# Changing a minibinder against rice ORR30

The target is the response regulatory domain of the two-component response regulator ORR30 from Oryza sativa subsp. japonica.

Target sequence: RVLVIDDDCSYLSVMEDLLLKCSYKVTTYKNVREAVPFILDNPQIVDLVISDAFFPTEDGLLILQEVTSKFGIPTVIMASSGDTNTVMKYVANGAFDFLLKPVRIEELSNIWQHIF

Starting binder sequence: SLEEIRRAARRLERAFRVVRRLIFQARDPKRQFKLLNEYKPLMEEWIRESFSGKERSRYLKKYKDFFDDIRKEIERAQ

A model of the two together, with the target as the first chain:
């Protein structure tokens, strides 16, 4: 099961379609505030979190990373641009991977190999 | 502690994997060199903050060699 968090509903649909083609079970949320309670209540059924880096508050993403790291759930960050300082900030805080939009199906397939 | 060193090393390895992929995704050699020159000092700074003593020296050398390999790979593709 893969949890996708992005406030862009159109891109959530794109990601859902791509992940389903990779045979993943998908759950989507528009914000970290709704996603965190799901993770806290169901940590055993979440195998991967993919979250957009572009949030209204920086604290939301840090909270997400703190929650996912508590349960050993890998968190992948996706964004429209990859400023080097921003990428290093996320990977240094424990992000499993960083993907540039538009995310390609082959990149999603490869994430599974790195998890196992 | 040994556990903290191992944890830091795993994060560093993961970060390098990401950085390497992002550099090669750029496809244009000029942009690849630009990204390499930006990422290398950032990773070296992180290593200096995360390790000390002989471990710091070991990881600085290890990743310097990794980035040199990336540079050579970009040069061969030209």
């Amino acid at each position: 099961r893969v949890l996708v968090i992005d406030d862009d509903c159109s891109y959530l649909s794109v990601m859902e379609d791509l992940l389903l083609k990779c045979s993943y079970k998908v759950t989507t949320y528009k914000n970290v505030r709704e996603a965190v309670p799901f993770i806290l209540d169901n940590p055993q059924i979440v195998d991967l979190v993919i979250s957009d880096a572009f949030f209204p508050t920086e604290d939301g993403l840090l909270i997400l990373q703190e929650v996912t790291s508590k349960f050993g759930i890998p968190t992948v960050i996706m964004a429209s641009s990859g400023d080097t300082n921003t990428v290093m900030k996320y990977v240094a805080n424990g992000a499993f991977d960083f993907l540039l939009k538009p995310v390609r199906i082959e990149e999603l397939s490869n994430i599974w190999q790195h998890i196992f | 502690s040994l556990e903290e060193i191992r944890r830091a090393a795993r994060r560093l390895e993961r970060a390098f994997r990401v950085v390497r992929r992002l550099i090669f995704q750029a496809r244009d050699p000029k942009r690849q060199f630009k990204l390499l020159n930006e990422y290398k000092p950032l990773m070296e700074e992180w290593i200096r903050e995360s390790f000390s003593g002989k471990e710091r020296s070991r990881y600085l050398k290890k990743y310097k060699d990794f980035f040199d390999d990336i540079r050579k790979e970009i040069e061969r593709a030209q």

All structures and binding outcomes here are computed predictions, not measurements.

## R17W and R21H

Are the binder changes R17W and R21H tolerated without loss of predicted affinity?

No, predicted affinity falls, so the starting design remains the baseline. In the binder's first helix, Arg17 and Arg21 form salt bridges with target Asp97 and hydrogen-bond to the target backbone, and Arg21 also pairs with target Glu107. Trp17 instead rests on target His114, while His21 only grazes Asp97 and Phe98. Losing positive charge opposite this acidic patch probably costs more than the new packing returns.

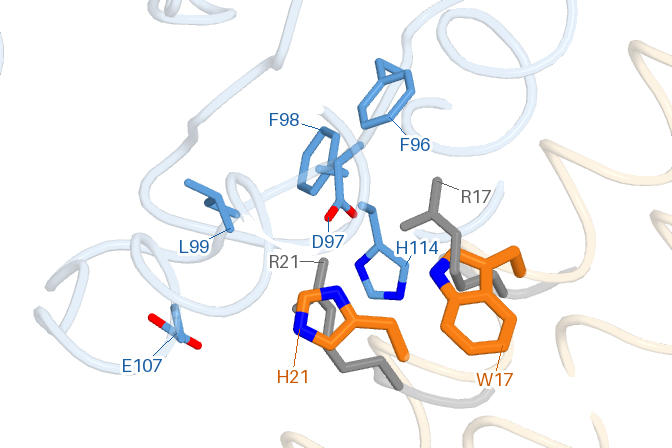
R21H and R17W near target Phe96, Asp97, Glu107 and His114, with old side chains gray, new ones orange and target residues blue. Here and below, any dashes link polar atoms that lie close in one sampled model; the text goes by what most predictions agree on, which may be fewer bonds.

## Y39W and L42M

Would Y39W with L42M make the modelled binding worse or better?

Neither, and the baseline is kept. Both changes lie in the binder's second helix. Like the tyrosine, Trp39 covers target Thr84, Val87 and Met88, and it adds a hydrogen bond to the Thr84 backbone. Met42 keeps the leucine's contacts with target Thr84, Asn85 and Met88. Similar side chains seem to do similar jobs here, with no evident reward for the extra bond.

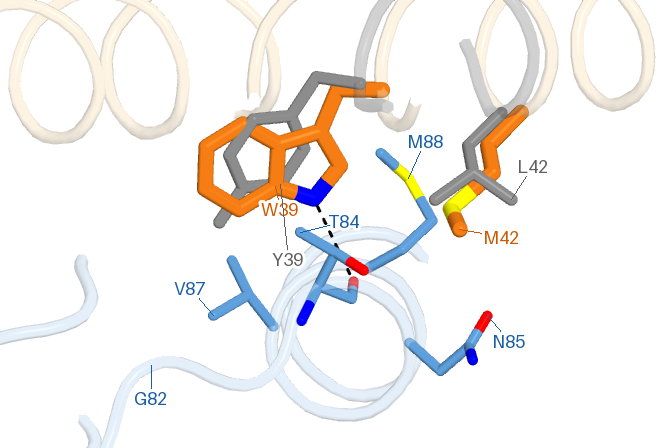
Y39W and L42M beside target Thr84, Asn85, Val87 and Met88.

## A15F and Q25R

Do A15F and Q25R strengthen predicted binding?

No, it gets much weaker. In the first helix, Phe15 extends the alanine's contact with target Val91 to Met88. Arg25 turns a hydrogen bond with target Glu107 into a salt bridge and bonds to the backbone of Leu100 and Pro102, but approaches the positive target Arg104. Binder Val18, Tyr39 and Leu42 all lose some packing. Crowding by the ring, charge repulsion or both could outweigh the gains.

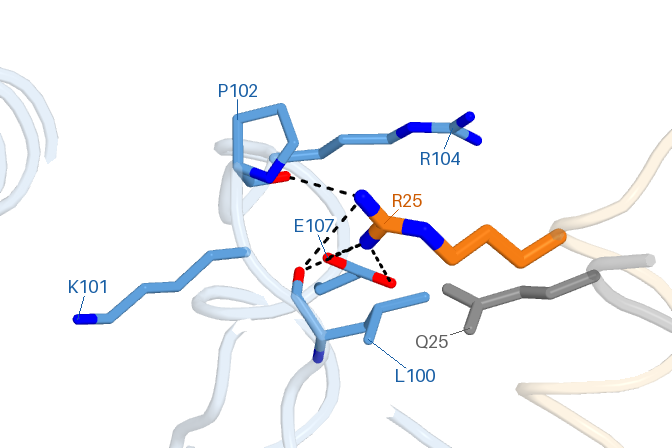
Q25R with target Leu100, Pro102, Arg104 and Glu107.

## V18A and Y39L

With V18A and Y39L, is modelled binding tightened or loosened?

Loosened, by the look of it. Val18, in the first helix, packs against target Val91, Asp97 and Phe98, whereas alanine reaches only Phe98. Leu39 loses the tyrosine's contact with target Val87. Binder Arg21 and Gln25 also rearrange, and both let go of target Glu107. The smaller side chains probably leave the hydrophobic center of the interface underfilled.

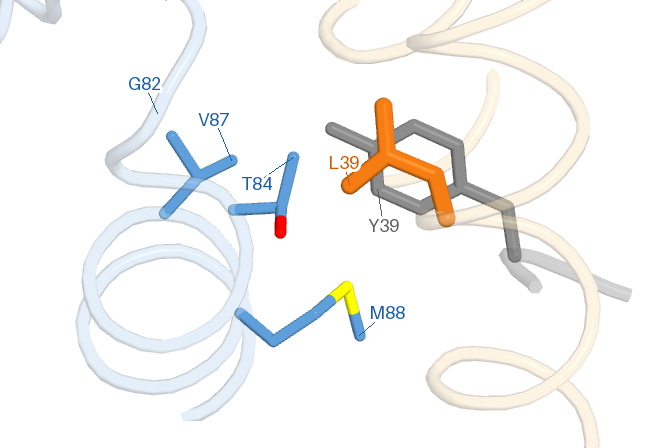
Y39L opposite target Thr84, Val87 and Met88.

## A15W and R27E

Do A15W and R27E push the binder's expected affinity up or down?

Far down, and no reliable bound arrangement emerges. Binder Ala15 sits against target Val91, while Arg27 lies in a loop with no lasting target contact. Since the Phe15 mutant also fared badly, a shortage of room at position 15 is a plausible cause, though an effect of reversing the loop's charge cannot be excluded.

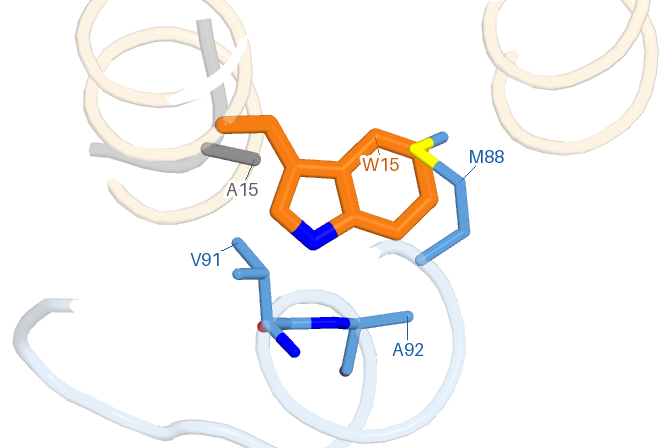
A15W near target Met88, Val91 and Ala92.

## V18T and W46M

Is predicted binding preserved in the mutant carrying V18T and W46M?

It is preserved and improved, and this mutant becomes the baseline. Threonine has roughly valine's shape, so Thr18 still packs against target Val91 and Phe98, while its hydroxyl now hydrogen-bonds to Asp97. In the second helix, the slimmer Met46 keeps the tryptophan's contacts with target Met88 and Ala92. Adding a polar bond while retaining packing is an appealing explanation, but either change could be responsible.

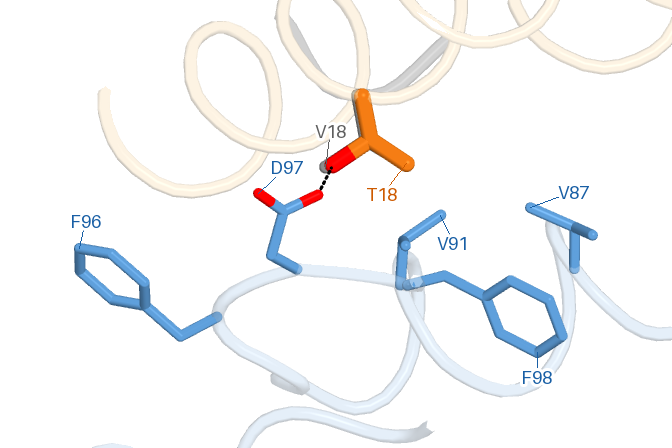
V18T among target Val91, Asp97 and Phe98.

## R11Y and R14N

Can the binder take R11Y and R14N without losing predicted affinity?

Yes, and predicted affinity even improves, so both changes join V18T and W46M in the baseline. Early in the first helix, Arg11 only brushes target Val91, Ala92 and Gly94, whereas Tyr11 settles against Gly94. Asn14 keeps the arginine's contact with target Phe96. Binder Arg17 gains packing on Phe96 and a hydrogen bond to its backbone. A flat ring may suit the exposed backbone at a glycine, and a shorter residue 14 may make room for Arg17.

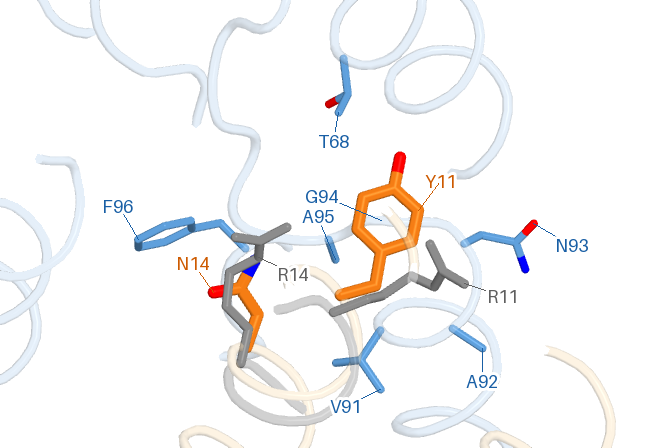
R11Y and R14N alongside target Val91, Ala92, Gly94 and Phe96.

## R17V and M43L

Would R17V with M43L be expected to make this a worse binder or a better one?

Worse. Arg17 bonds to the backbone of target Phe96 and lies against Phe96 and His114, but the short Val17 makes no lasting contact. In the second helix, Leu43 touches target Met88 just as methionine does. The contacts therefore point to position 17 as the likelier source of the loss.

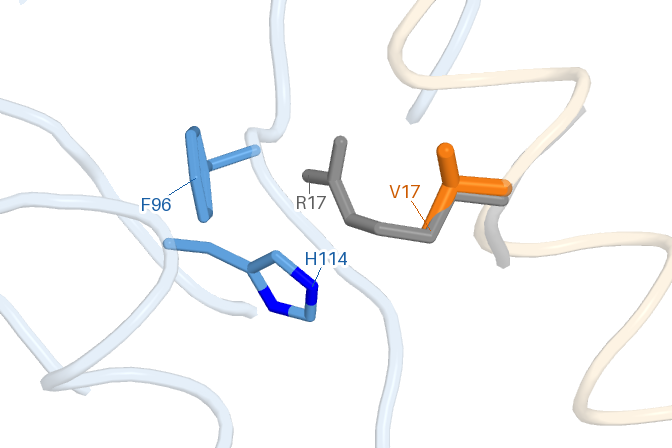
R17V facing target Phe96 and His114.

## R17T and R21K

Does pairing R17T with R21K strengthen modelled binding?

No, it gets weaker. Lys21 reproduces the arginine's salt bridges to target Asp97 and Glu107 and its hydrogen bond to the Phe98 backbone. Thr17, however, loses touch with the target, and binder Asn14 slips off target Phe96. As with valine, lost reach at position 17 is the probable cost. Lysine looks workable at 21, but is not tested alone.

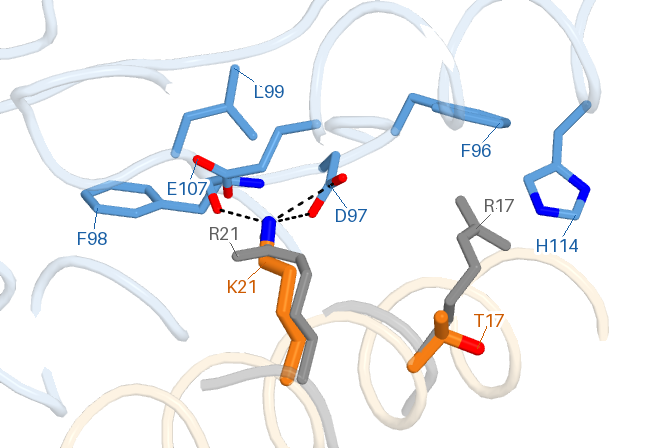
R21K and R17T with target Phe96, Asp97, Phe98, Glu107 and His114.

## L35S and Y39Q

Do L35S and Y39Q tighten or loosen predicted binding?

They appear to loosen it greatly, leaving no dependable model of the complex. Both sit in the second helix, where Leu35 merely skims target Thr84 and Tyr39 covers Thr84, Val87 and Met88. Polar glutamine is probably a poor substitute for a ring on that largely nonpolar surface, and serine may also weaken the binder's own helix.

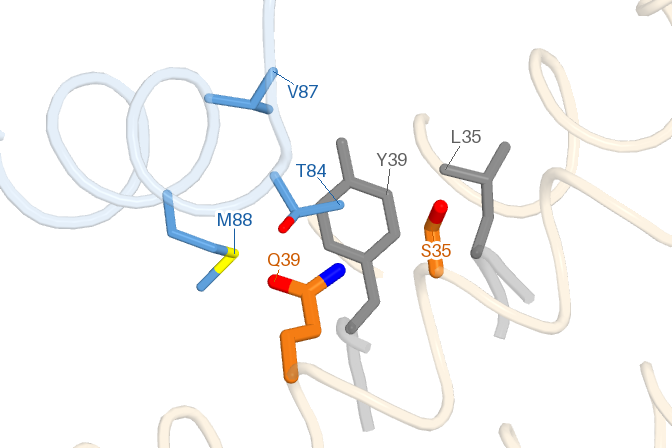
Y39Q and L35S, laid onto the baseline's pose, near target Thr84, Val87 and Met88.

## R21F and L22V

Which way do R21F and L22V move the expected affinity, up or down?

Sharply down. Phe21 lies against target Asp97, Leu99, Glu107 and Ile111, but cannot form the arginine's salt bridges or backbone bond. Its first-helix neighbor Leu22 packs against target Val87 and Leu100, whereas Val22 only grazes Phe98. Binder Glu38 also loses its hydrogen bond to target Thr84. The mutant seems to sacrifice charge pairing and hydrophobic fit together.

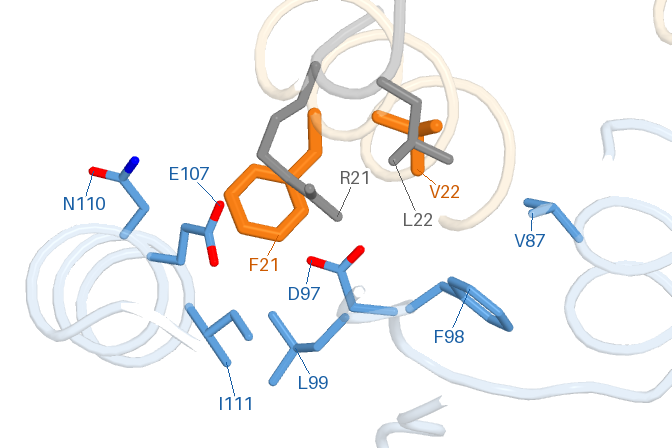
R21F and L22V among target Val87, Asp97, Phe98, Leu99, Glu107 and Ile111.

## L22F and Y39S

Does predicted binding survive L22F and Y39S?

No, it is severely reduced, and the binder cannot be placed with confidence. In the baseline, binder Leu22 and Tyr39 both touch target Val87. Serine removes most of the bulk at 39, while phenylalanine puts a rigid ring at 22. The result resembles that of the Gln39 mutant, so losing the tyrosine may be enough, and the effect of Phe22 stays unclear.

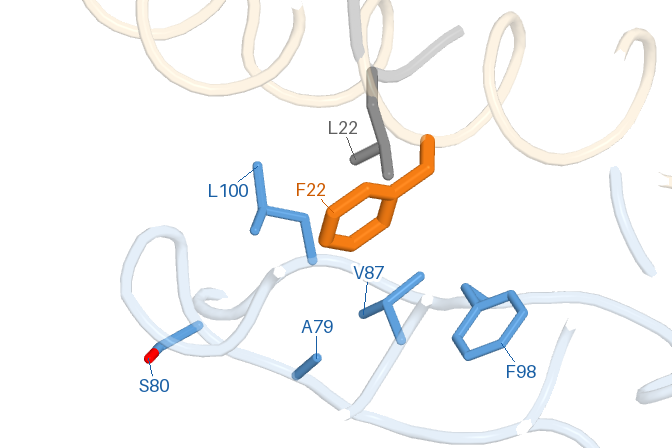
L22F near target Val87, Phe98 and Leu100.

## N14M and R21I

Are N14M and R21I tolerated without a drop in modelled affinity?

No, the drop is large. Binder Met14 rests on target Phe96, as asparagine does. Ile21 makes only glancing contact with target Asp97, giving up the salt bridges to Asp97 and Glu107 and the bond to the Phe98 backbone. A short, uncharged side chain facing these acids is the more likely culprit.

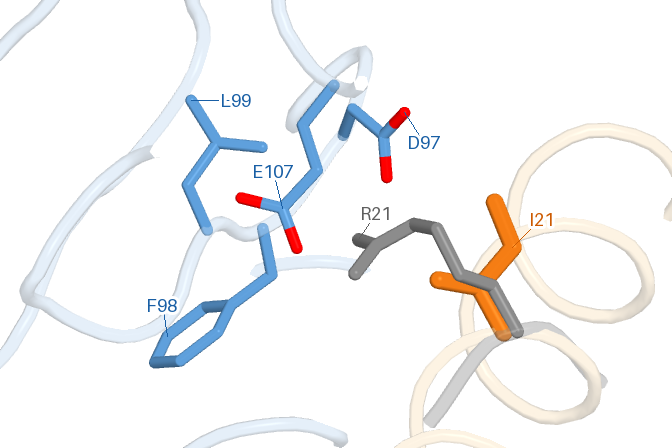
R21I opposite target Asp97, Phe98 and Glu107.

## R21E and Y39L

Would R21E with Y39L leave predicted binding worse or better?

Much worse. Glu21 replaces the arginine's salt bridges with a negative charge close to target Asp97, and Leu39 again misses target Val87. Binder Arg17 picks up a salt bridge to Asp97, but both it and Asn14 leave target Phe96. Repulsion probably compounds the thinner packing.

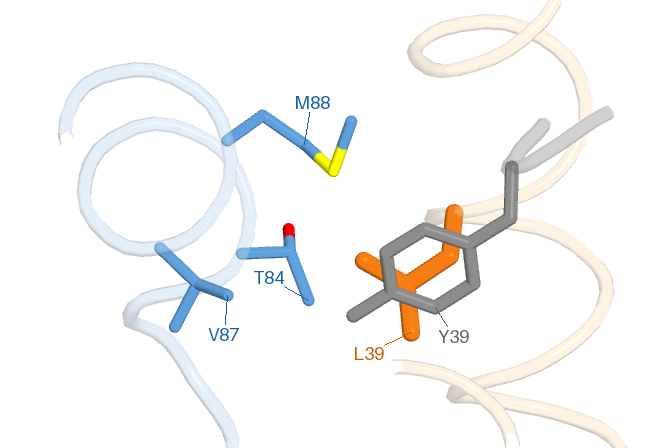
Y39L beside target Thr84, Val87 and Met88.

## R21A and Y39E

Do R21A and Y39E strengthen the binding expected of this design?

No, they weaken it drastically, and no convincing bound structure is found. Ala21 can neither reach nor neutralize target Asp97 and Glu107. Glu39 would put a charge where the tyrosine ring covers target Val87 and Met88. Each helix presumably loses an anchor, though the two effects cannot be separated.

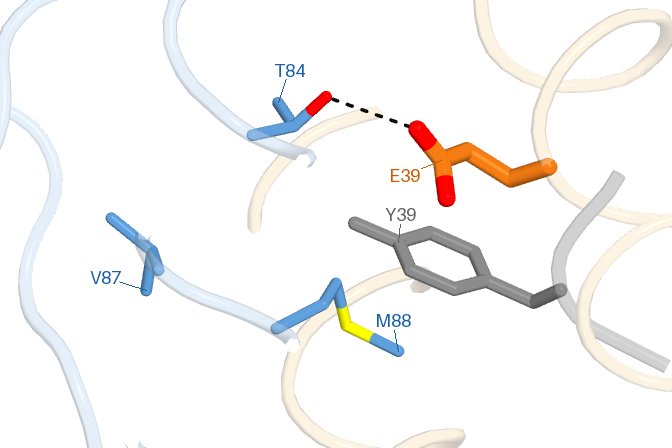
Y39E with target Thr84, Val87 and Met88.

## L22Y and Y39F

With L22Y and Y39F, is the computed binding tighter or looser?

Looser, it seems. Binder Tyr22 keeps the leucine's contacts with target Val87 and Leu100, adds Phe98, and hydrogen-bonds to the backbone of Gly82. Phe39 touches the same target residues as the tyrosine it replaces. The contacts do not explain the loss, a reminder that more of them need not mean a better fit.

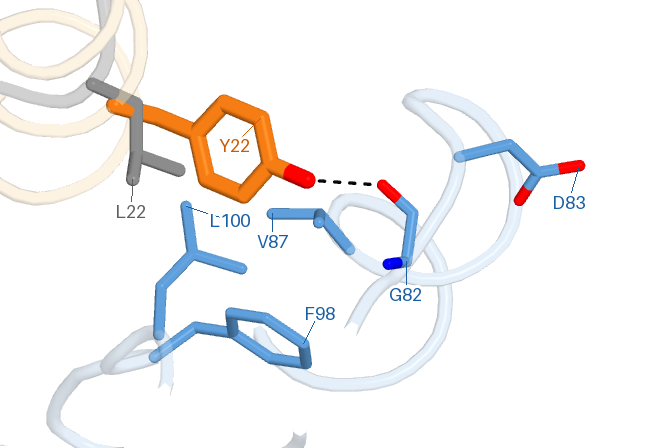
L22Y among target Gly82, Val87, Phe98 and Leu100.

## N14I and L22M

Do N14I and L22M send predicted affinity up or down?

A long way down. Binder Ile14 still touches target Phe96. Met22 keeps target Leu100 but loses Val87, and binder Met46 comes away from target Met88. Leucine's branched tip may fill its space better, and isoleucine may sit awkwardly at 14, but these modest shifts only partly account for so large a fall.

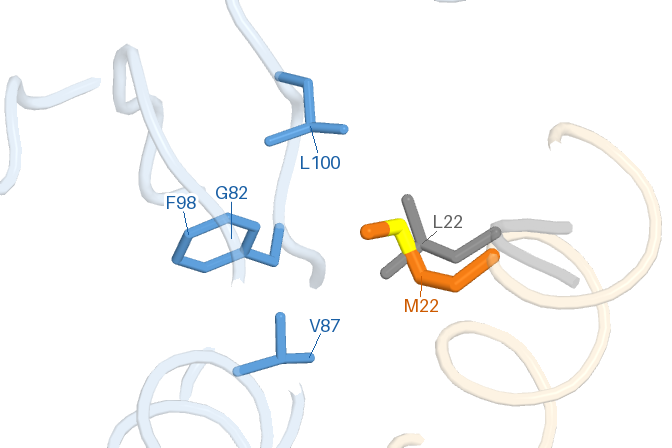
L22M near target Val87, Phe98 and Leu100.

## The resulting design

The best design overall carries R11Y, R14N, V18T and W46M. It is predicted to bind far better than the starting design, with a confidently modelled interface.

Final binder sequence: SLEEIRRAARYLENAFRTVRRLIFQARDPKRQFKLLNEYKPLMEEMIRESFSGKERSRYLKKYKDFFDDIRKEIERAQ

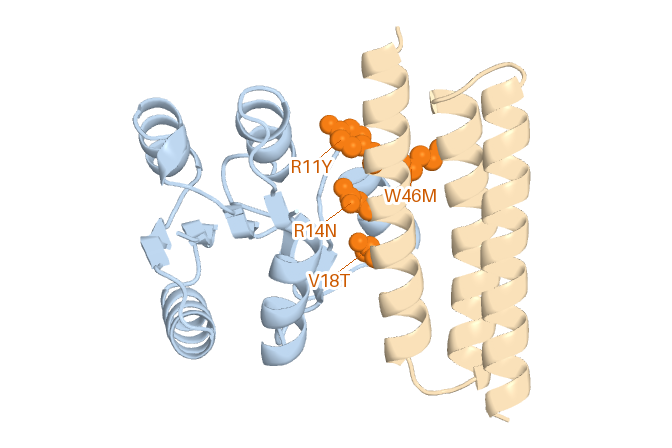
The whole final complex, with the target pale blue, the binder pale orange and side chains that differ from the start as orange spheres.

## What this target wants from a binder

The predictions favor a hydrophobic center flanked by well-placed polar bonds. Every mutant combines two changes, so each preference is an inference.

On the polar side, they favor a long, positive side chain at binder position 21 to bridge target Asp97 and Glu107 and bond to the Phe98 backbone. Arginine is best supported, although lysine makes the same contacts. Binder Arg17 supplies the reach to target Phe96 and His114, Thr18 combines packing with a bond to Asp97, and Gln25 bonds to Glu107. Tyr11 and Asn14 are favored as a pair along the target loop bearing Gly94 and Phe96.

In the center, the predictions favor a small binder residue at 15 against target Val91, leucine at 22 against Val87 and Leu100, and a large aromatic at 39, tyrosine or perhaps tryptophan, over Thr84, Val87 and Met88. Binder Leu42, Met43 and Met46 surround target Met88 with nonpolar side chains, while Glu38 bonds to Thr84.

The predictions argue against neutral or acidic residues at binder position 21, short ones at 17, bulky rings at 15, and small or nonaromatic residues at 39. Replacing Leu22, or bringing a positive charge close to target Arg104, also looks risky.